# A minibinder against a bacterial toxin-antitoxin repressor

An arginine on a target loop stands out at this site, reached by acidic side chains from both helices of a 77-residue minibinder. The target is a bacterial protein, the putative cytotoxic translational repressor of a toxin-antitoxin stability system. All structures and binding effects here are computed, and none is measured.

Target sequence: MNAIHWTAWAARQLRKLDRQHQRVLVEAVGQLEAMPHCRQVRALREHRYGYRLRVGDYRVLSDWDDEIRIVDIQEVSKRDERTYRH

Starting binder: MTEKEKLLKIIDDAIQKLEKSKWILELGVEFLEERKAENGGYLSKEEEELANFLKSQIKIIDKKIDKLEAIEEKIKQ

Backbone model:
Amino acid sequence: MNAIHWTAWAARQLRKLDRQHQRVLVEAVGQLEAMPHCRQVRALREHRYGYRLRVGDYRVLSDWDDEIRIVDIQEVSKRDERTYRH
Amino acid sequence: MTEKEKLLKIIDDAIQKLEKSKWILELGVEFLEERKAENGGYLSKEEEELANFLKSQIKIIDKKIDKLEAIEEKIKQ
């Protein structure tokens, strides 16, 4: 089982969503405790982050360190309304 | 490698190239959005056209990825 760690940026992105979407996303992210045995998770080969989880119209970008069993949640965004850093 | 495994690899390779392309376009949009925020919400006409084009291409790439993932799922069944 992996520990789930939310970065400050990803947590901020999550908090901008309504409560219903927050609950759905938190539940889906909790399934990453079972990485690499997760549905709809894809390893990314040439990307800033190692993994993409799809949750409806949302994506969750993460890094997984299987040596220390941590999944770092790096980004939460909706397909058509990605929030960009500035 | 089985025929099924070969097909899944073809699909994954295509998805990986699309994901990389999408990420590059998203970096471009990010740059323009940061520039807009720094300039009080202003971008030139050309900068707005570029941002809109990049966003439109991102949407097209997302649709291609969706299609490929749907096919991939059917093959895995």

That arginine is target R42, and the site is rich in others, including R52, R54 and R59 on the strands. Each mutant is built on the running best, initially the starting binder, and mutations are always in the binder.

1. I15V+E69D. Binder I15, in helix 1, rests against target R42, while E69, in helix 2, forms salt bridges with target R42, R52 and R54. Binder against target: a predicted improvement, and both mutations carry forward. The shorter side chains keep these contacts, and D69 also packs against target R54. A closer fit may explain the gain, though neither mutation is tested alone.

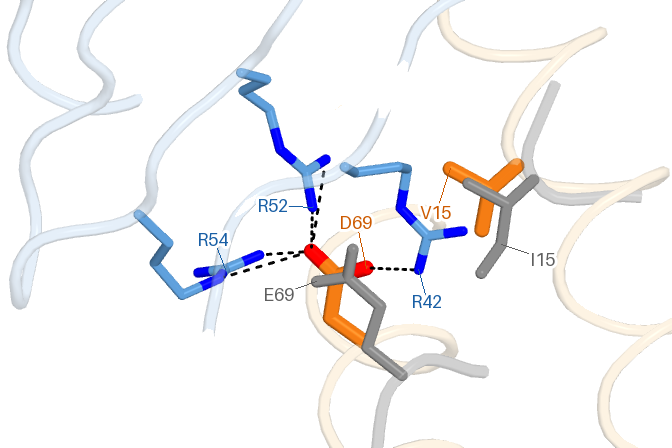
I15V+E69D beside target R42, R52 and R54, with old side chains gray, new ones orange and target residues blue. In every panel, a dashed line is a polar contact in that particular model; the text counts only contacts that most of the models share.

2. K20H+E30Y. In helix 1, K20 lies against target E46 and pairs with its charge, while E30 bridges to target R48 and touches Y84. If these mutations go ahead, the running best is predicted to remain by far the better binder. The mutant cannot be placed reliably on the target. Giving up charge pairing at both positions is a plausible cause.

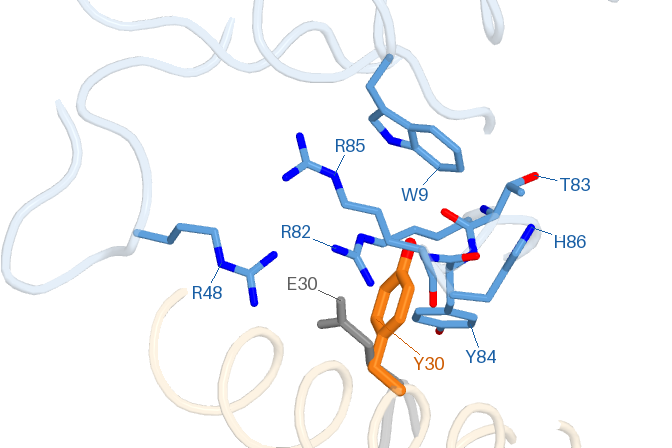
E30Y overlaid on the earlier pose, with target W9, R48, R82, T83, Y84, R85 and H86.

3. Q16I+E72I. Binder Q16, in helix 1, hydrogen-bonds to the target backbone at A43 and R45, and E72, in helix 2, pairs with target R42. Applied to the running best, the mutations strongly disfavor predicted binding. No dependable pose emerges. Isoleucine's side chain can make neither interaction, which probably contributes.

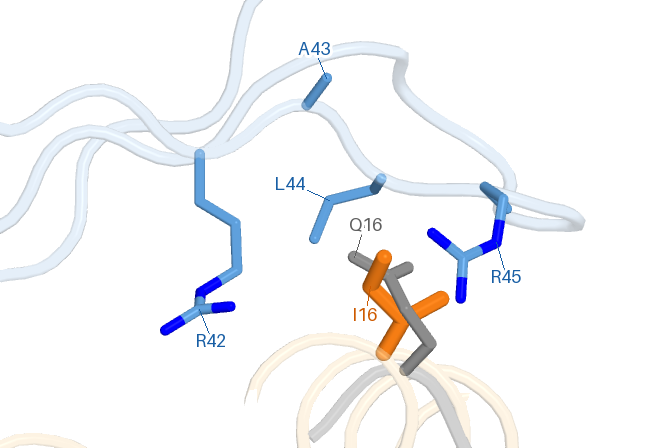
Q16I overlaid on the earlier pose, with target R42, A43, L44 and R45.

4. Q16N+D69G. Binder Q16 holds the target's loop backbone, and D69 engages target R42, R52 and R54. Introduced into the binder, the pair gives a computed affinity that is severely compromised. The binding geometry is uncertain. Asparagine may be too short to reach the backbone, while glycine removes a charge and tends to loosen a helix.

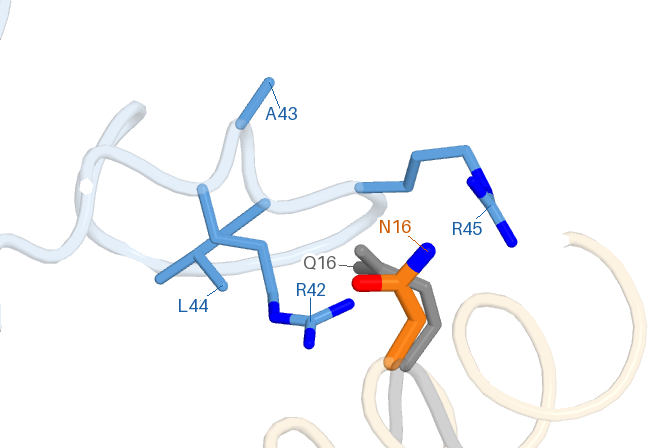
Q16N overlaid on the earlier pose, with target R42, A43, L44 and R45.

5. W23M+A37Y. In helix 1, W23 lies across target E46, H47 and R48, while A37 has no lasting target contact. The prediction is an improvement on the running best, and both mutations are kept. M23 still packs against target H47 and R48, Y37 reaches target H86, and binder E33 meets target Y84. Flexible methionine may suit the loop better, or tyrosine may usefully extend the interface.

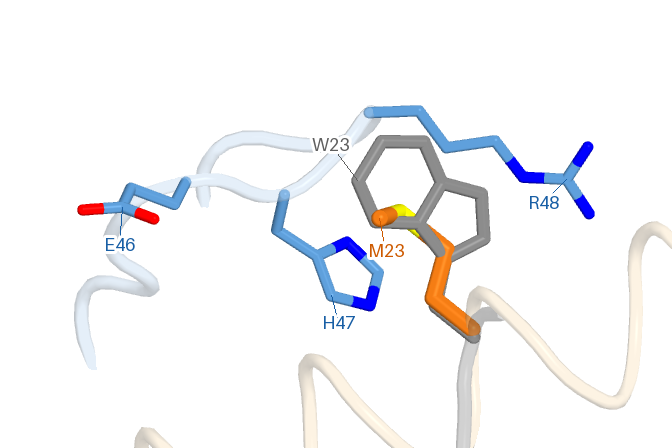
W23M beside target E46, H47 and R48.

6. I65D+D69E. In helix 2, I65 only grazes target R52 and R59, while D69 pairs with target R42, R52 and R54. If both changes go ahead, the running best is expected to stay the better binder. D65 gains salt bridges to target R52 and R54 and E69 retains its partners, but binder E30 loses target R48. Neighboring acids may be crowding around the same arginines, so new salt bridges need not help.

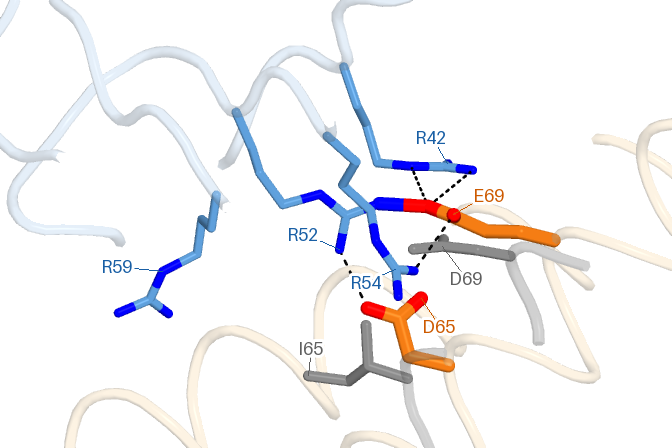
I65D+D69E beside target R42, R52, R54 and R59.

7. E19S+D69F. Binder E19, in helix 1, touches target L44 and bridges to R52, an arginine it shares with binder D69. Applied to the running best, the pair heavily disfavors modelled binding. No trustworthy pose results. Stripping both acids from this positive patch is the likely problem.

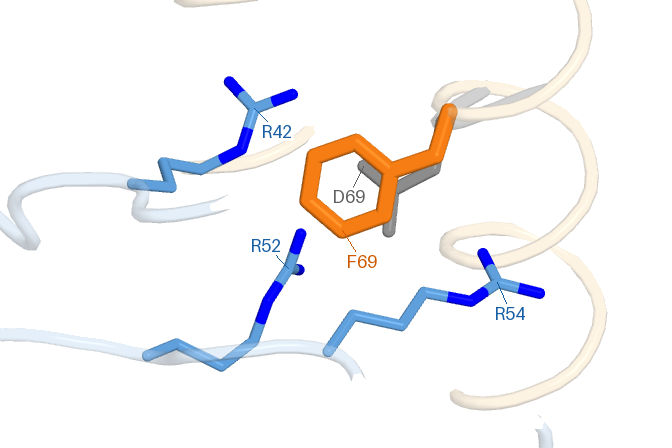
D69F overlaid on the earlier pose, with target R42, R52 and R54.

8. Q16Y+D62E. Binder Q16 bonds to the backbone of target A43 and R45, and D62, in helix 2, pairs with target R59. With these mutations, predicted affinity is badly compromised, and the pose is unresolved. Every replacement of Q16 so far fares poorly, suggesting that its amide and reach matter, although each comes with a second mutation.

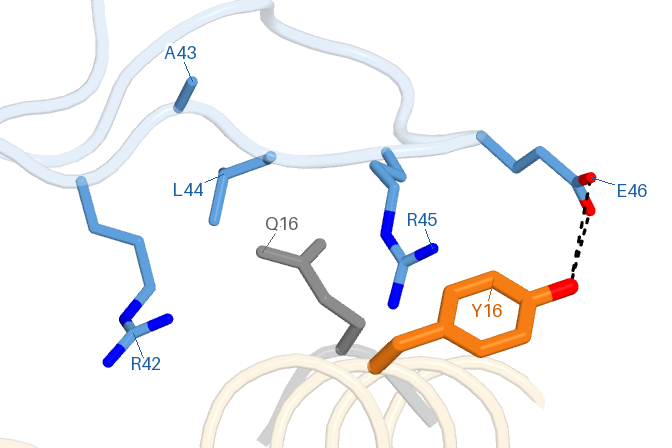
Q16Y beside target R42, A43, L44, R45 and E46.

9. V15I+Y37K. Binder V15 touches target R42, and Y37 touches target H86. Binder against target: essentially no predicted change, so the running best stays. I15 keeps its contact, K37 leaves the target, and binder E26 gains a bridge to target R48. This hints that E69D and W23M drive the earlier gains, but compensating effects could hide a contribution from V15 or Y37.

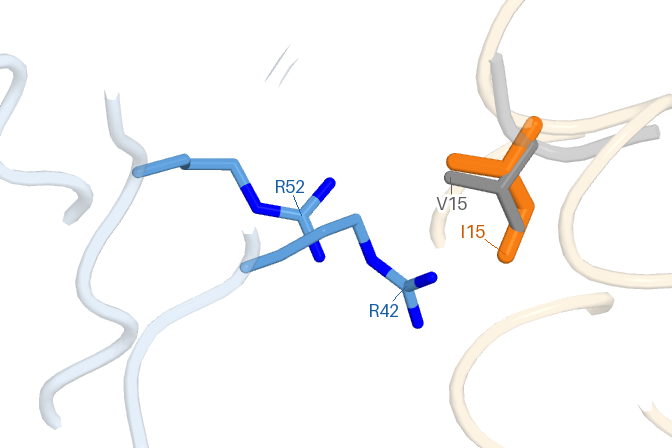
V15I beside target R42 and R52.

10. E30R+D62S. Binder E30 now pairs with target R48 and R82, and D62 with target R59. If this pair goes ahead, the running best is predicted to be much the better binder. R30 sits near target R48 and R85, while S62 only brushes target R79 and D80. Repulsion and lost salt bridges probably compound each other.

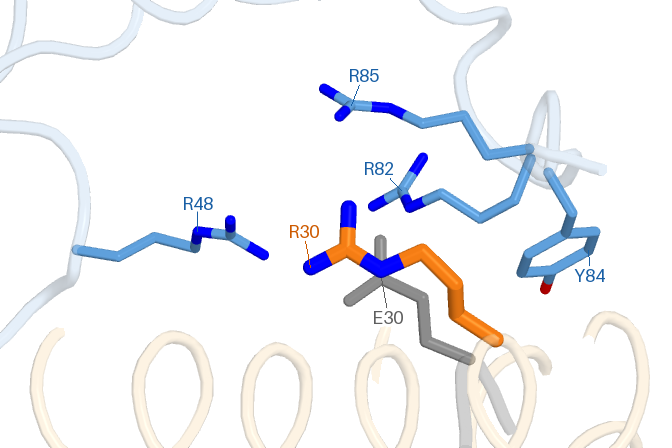
E30R beside target R48, R82, Y84 and R85.

11. K20G+I65E. Binder K20 pairs with target E46, and I65 skims target R52 and R59. Applied to the running best, the mutations strongly disfavor computed binding. G20 hardly reaches target E46, while E65 bridges to target R52. That bridge apparently cannot offset the missing lysine, a more flexible helix or possible crowding of acids.

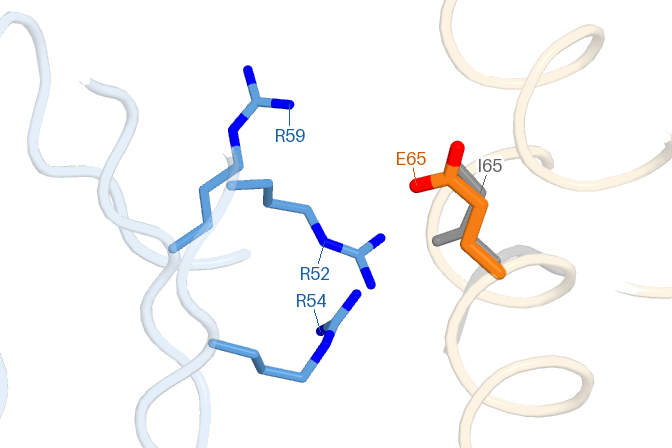
I65E beside target R52, R54 and R59.

12. K20R. Binder K20 packs against target E46 and forms a salt bridge with it. Introduced alone, the mutation gives a predicted affinity that is roughly conserved, and K20 stays. R20 keeps the bridge and adds a hydrogen bond to the backbone of target E46, while binder D66 loses its bridge to target R54. Either long, positive side chain seems to serve.

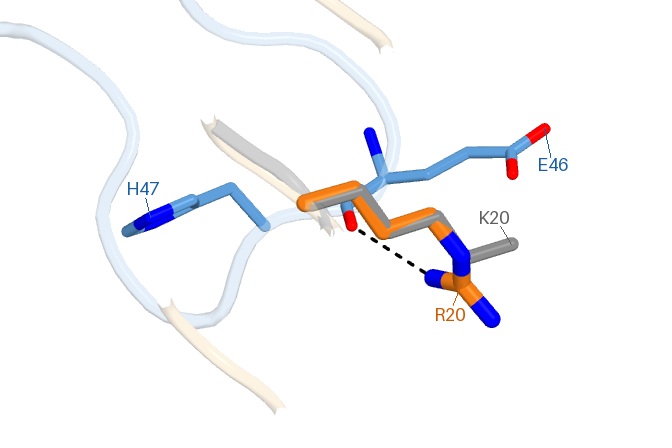
K20R beside target E46 and H47.

13. K22W+I65W. Binder K22, in helix 1, sits near the like charge of target R59, and I65 lightly touches target R52 and R59. The prediction is a large regression from the running best. No reliable pose is found. Two bulky rings aimed at the same region may not fit.

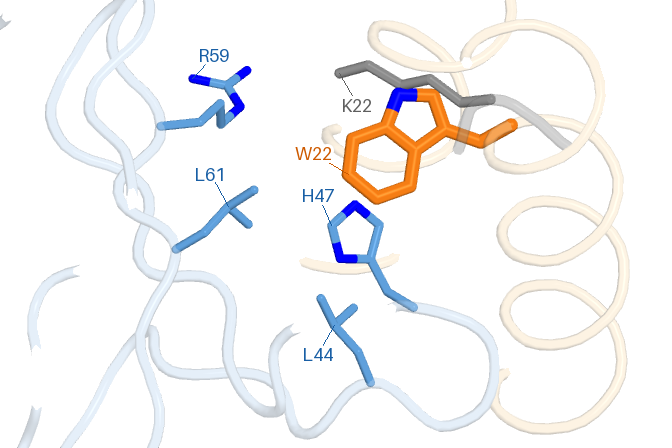
K22W beside target L44, H47, R59 and L61.

14. K22M. Binder K22 still faces the positive charge of target R59. If this mutation goes ahead, the running best is predicted to be outperformed, so M22 carries forward. Methionine packs against target R59, which gains a salt bridge from binder E19. Binder E26 picks up target R48, though it also nears acidic target E75. Swapping repulsion for a flexible, neutral contact likely explains the gain.

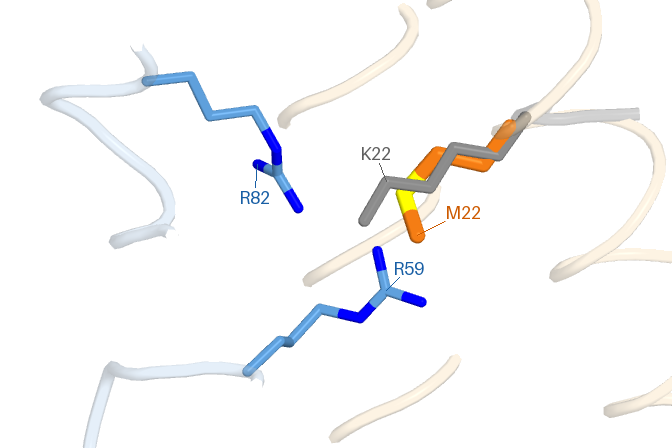
K22M beside target R59 and R82.

15. K59S. Binder K59, in helix 2, makes only glancing contact with target R79 and D80. Applied to the running best, the mutation is about neutral for predicted binding and is not kept. S59 hydrogen-bonds to target D80, but binder E26 loses target R48 and Y84, perhaps cancelling the benefit.

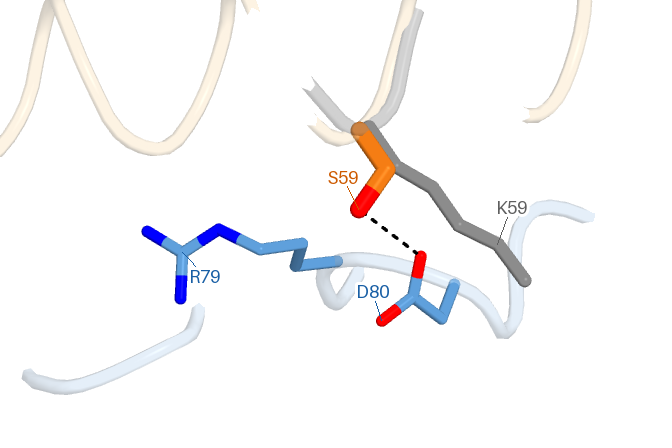
K59S beside target R79 and D80.

16. K64M. Binder K64, in helix 2, has no persistent target contact. With methionine introduced, expected affinity is essentially conserved, and K64 stays. M64 does not engage the target either, consistent with a position outside the interface.

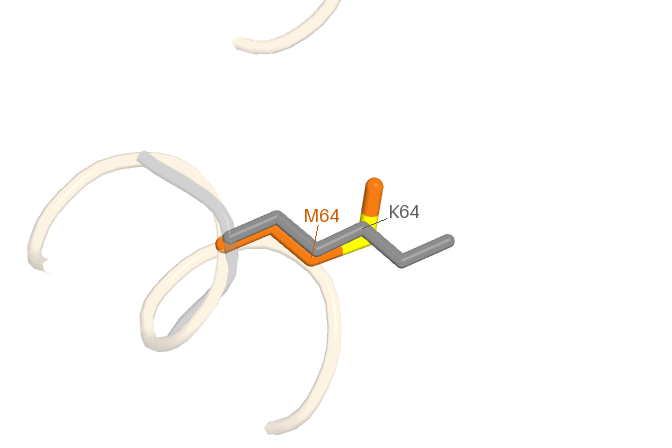
K64M, with no target residue close enough to be drawn.

17. M23T+K59R. Binder M23 rests on target H47 and R48, and K59 grazes target R79 and D80. Binder against target: a large predicted regression. T23 trades that packing for a hydrogen bond to target H47, and the binder's new arginine remains peripheral. Binder E26 and E30 lose target Y84, and E26 also loses target R48. Threonine's short, branched side chain is the likelier cause, though it is not tested alone.

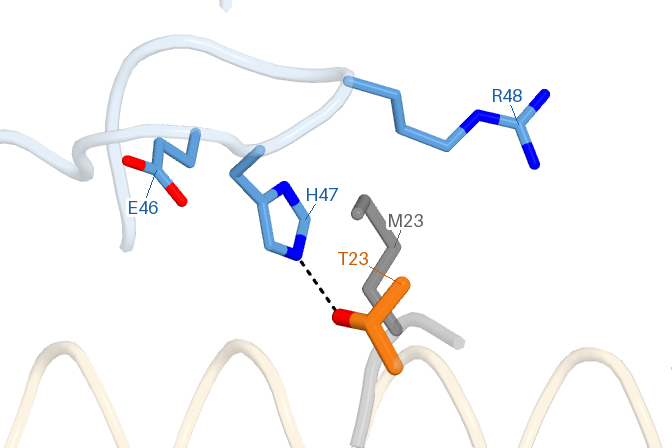
M23T beside target E46, H47 and R48.

18. E34W+E72D. Binder E34, in helix 1, touches target H86, and E72 pairs with target R42. If these go ahead, the running best is predicted to be roughly matched, so neither is kept. Both contacts survive, suggesting some tolerance at the ends of the interface.

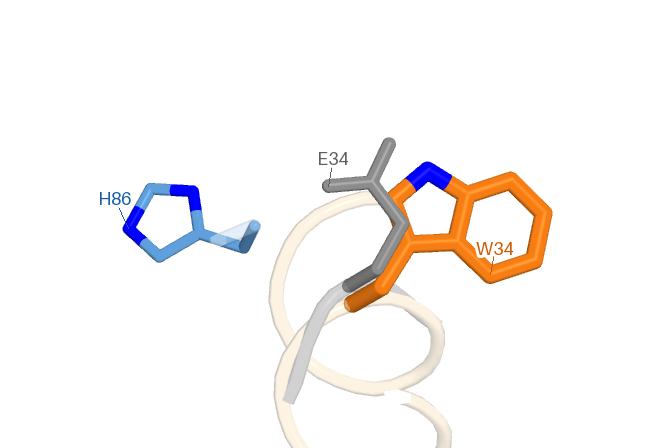
E34W beside target H86.

19. E26Y+E30L. In helix 1, E26 bridges to target R48, R59 and R82, E30 bridges to target R48, and both touch target Y84. Applied to the running best, the pair strongly disfavors predicted binding. The mutant has no reliable placement. Losing the salt bridges probably outweighs any relief of repulsion from target E75.

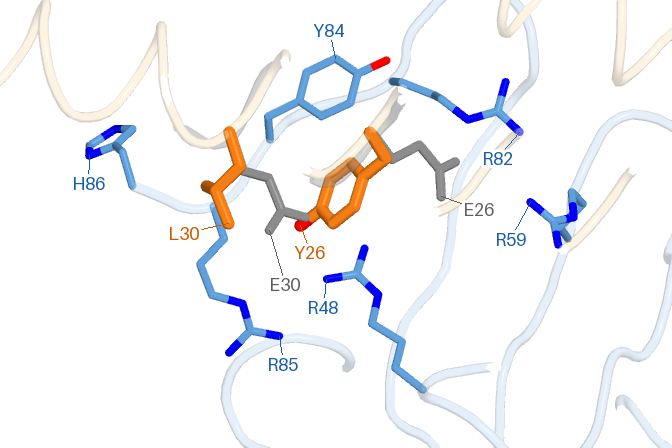
E26Y+E30L overlaid on the earlier pose, with target R48, R59, R82, Y84, R85 and H86.

The overall best is mutant 14, carrying I15V+K22M+W23M+A37Y+E69D. It is predicted to bind far better than the starting binder, and its interface is modelled with confidence.

Final binder: MTEKEKLLKIIDDAVQKLEKSMMILELGVEFLEERKYENGGYLSKEEEELANFLKSQIKIIDKKIDKLDAIEEKIKQ

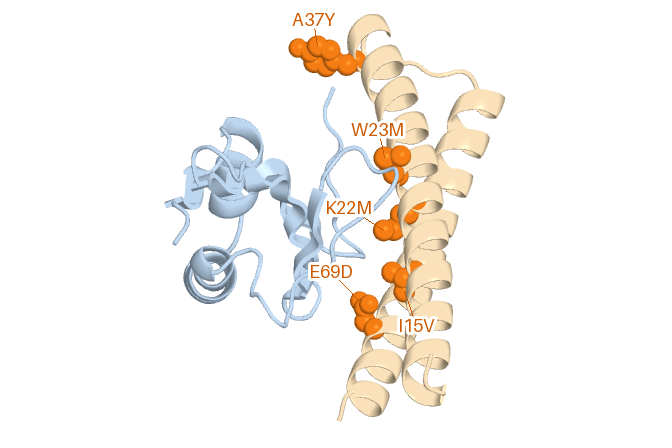
The final complex, with the target pale blue, the binder pale orange and side chains that differ from the start as orange spheres.

The predictions favor an acidic binder face spread across the target's arginines: D12, E19, E26 and E30 on helix 1, and D62, D66, D69 and E72 on helix 2. They also favor glutamine at binder position 16 for the target's loop backbone, and lysine or arginine at 20 for target E46. Flexible nonpolar side chains suit positions 22 and 23, against target R59, H47 and R48, although only K22M shows a gain in isolation. Binder positions 15, 34, 37, 59 and 64 appear more tolerant.

The predictions argue against removing the established acids, placing positive charges beside target arginines, and putting glycine at helical contact positions. Acids at binder position 65, tryptophans at both 22 and 65, and threonine at 23 also look unfavorable, though these warnings rest on paired mutations.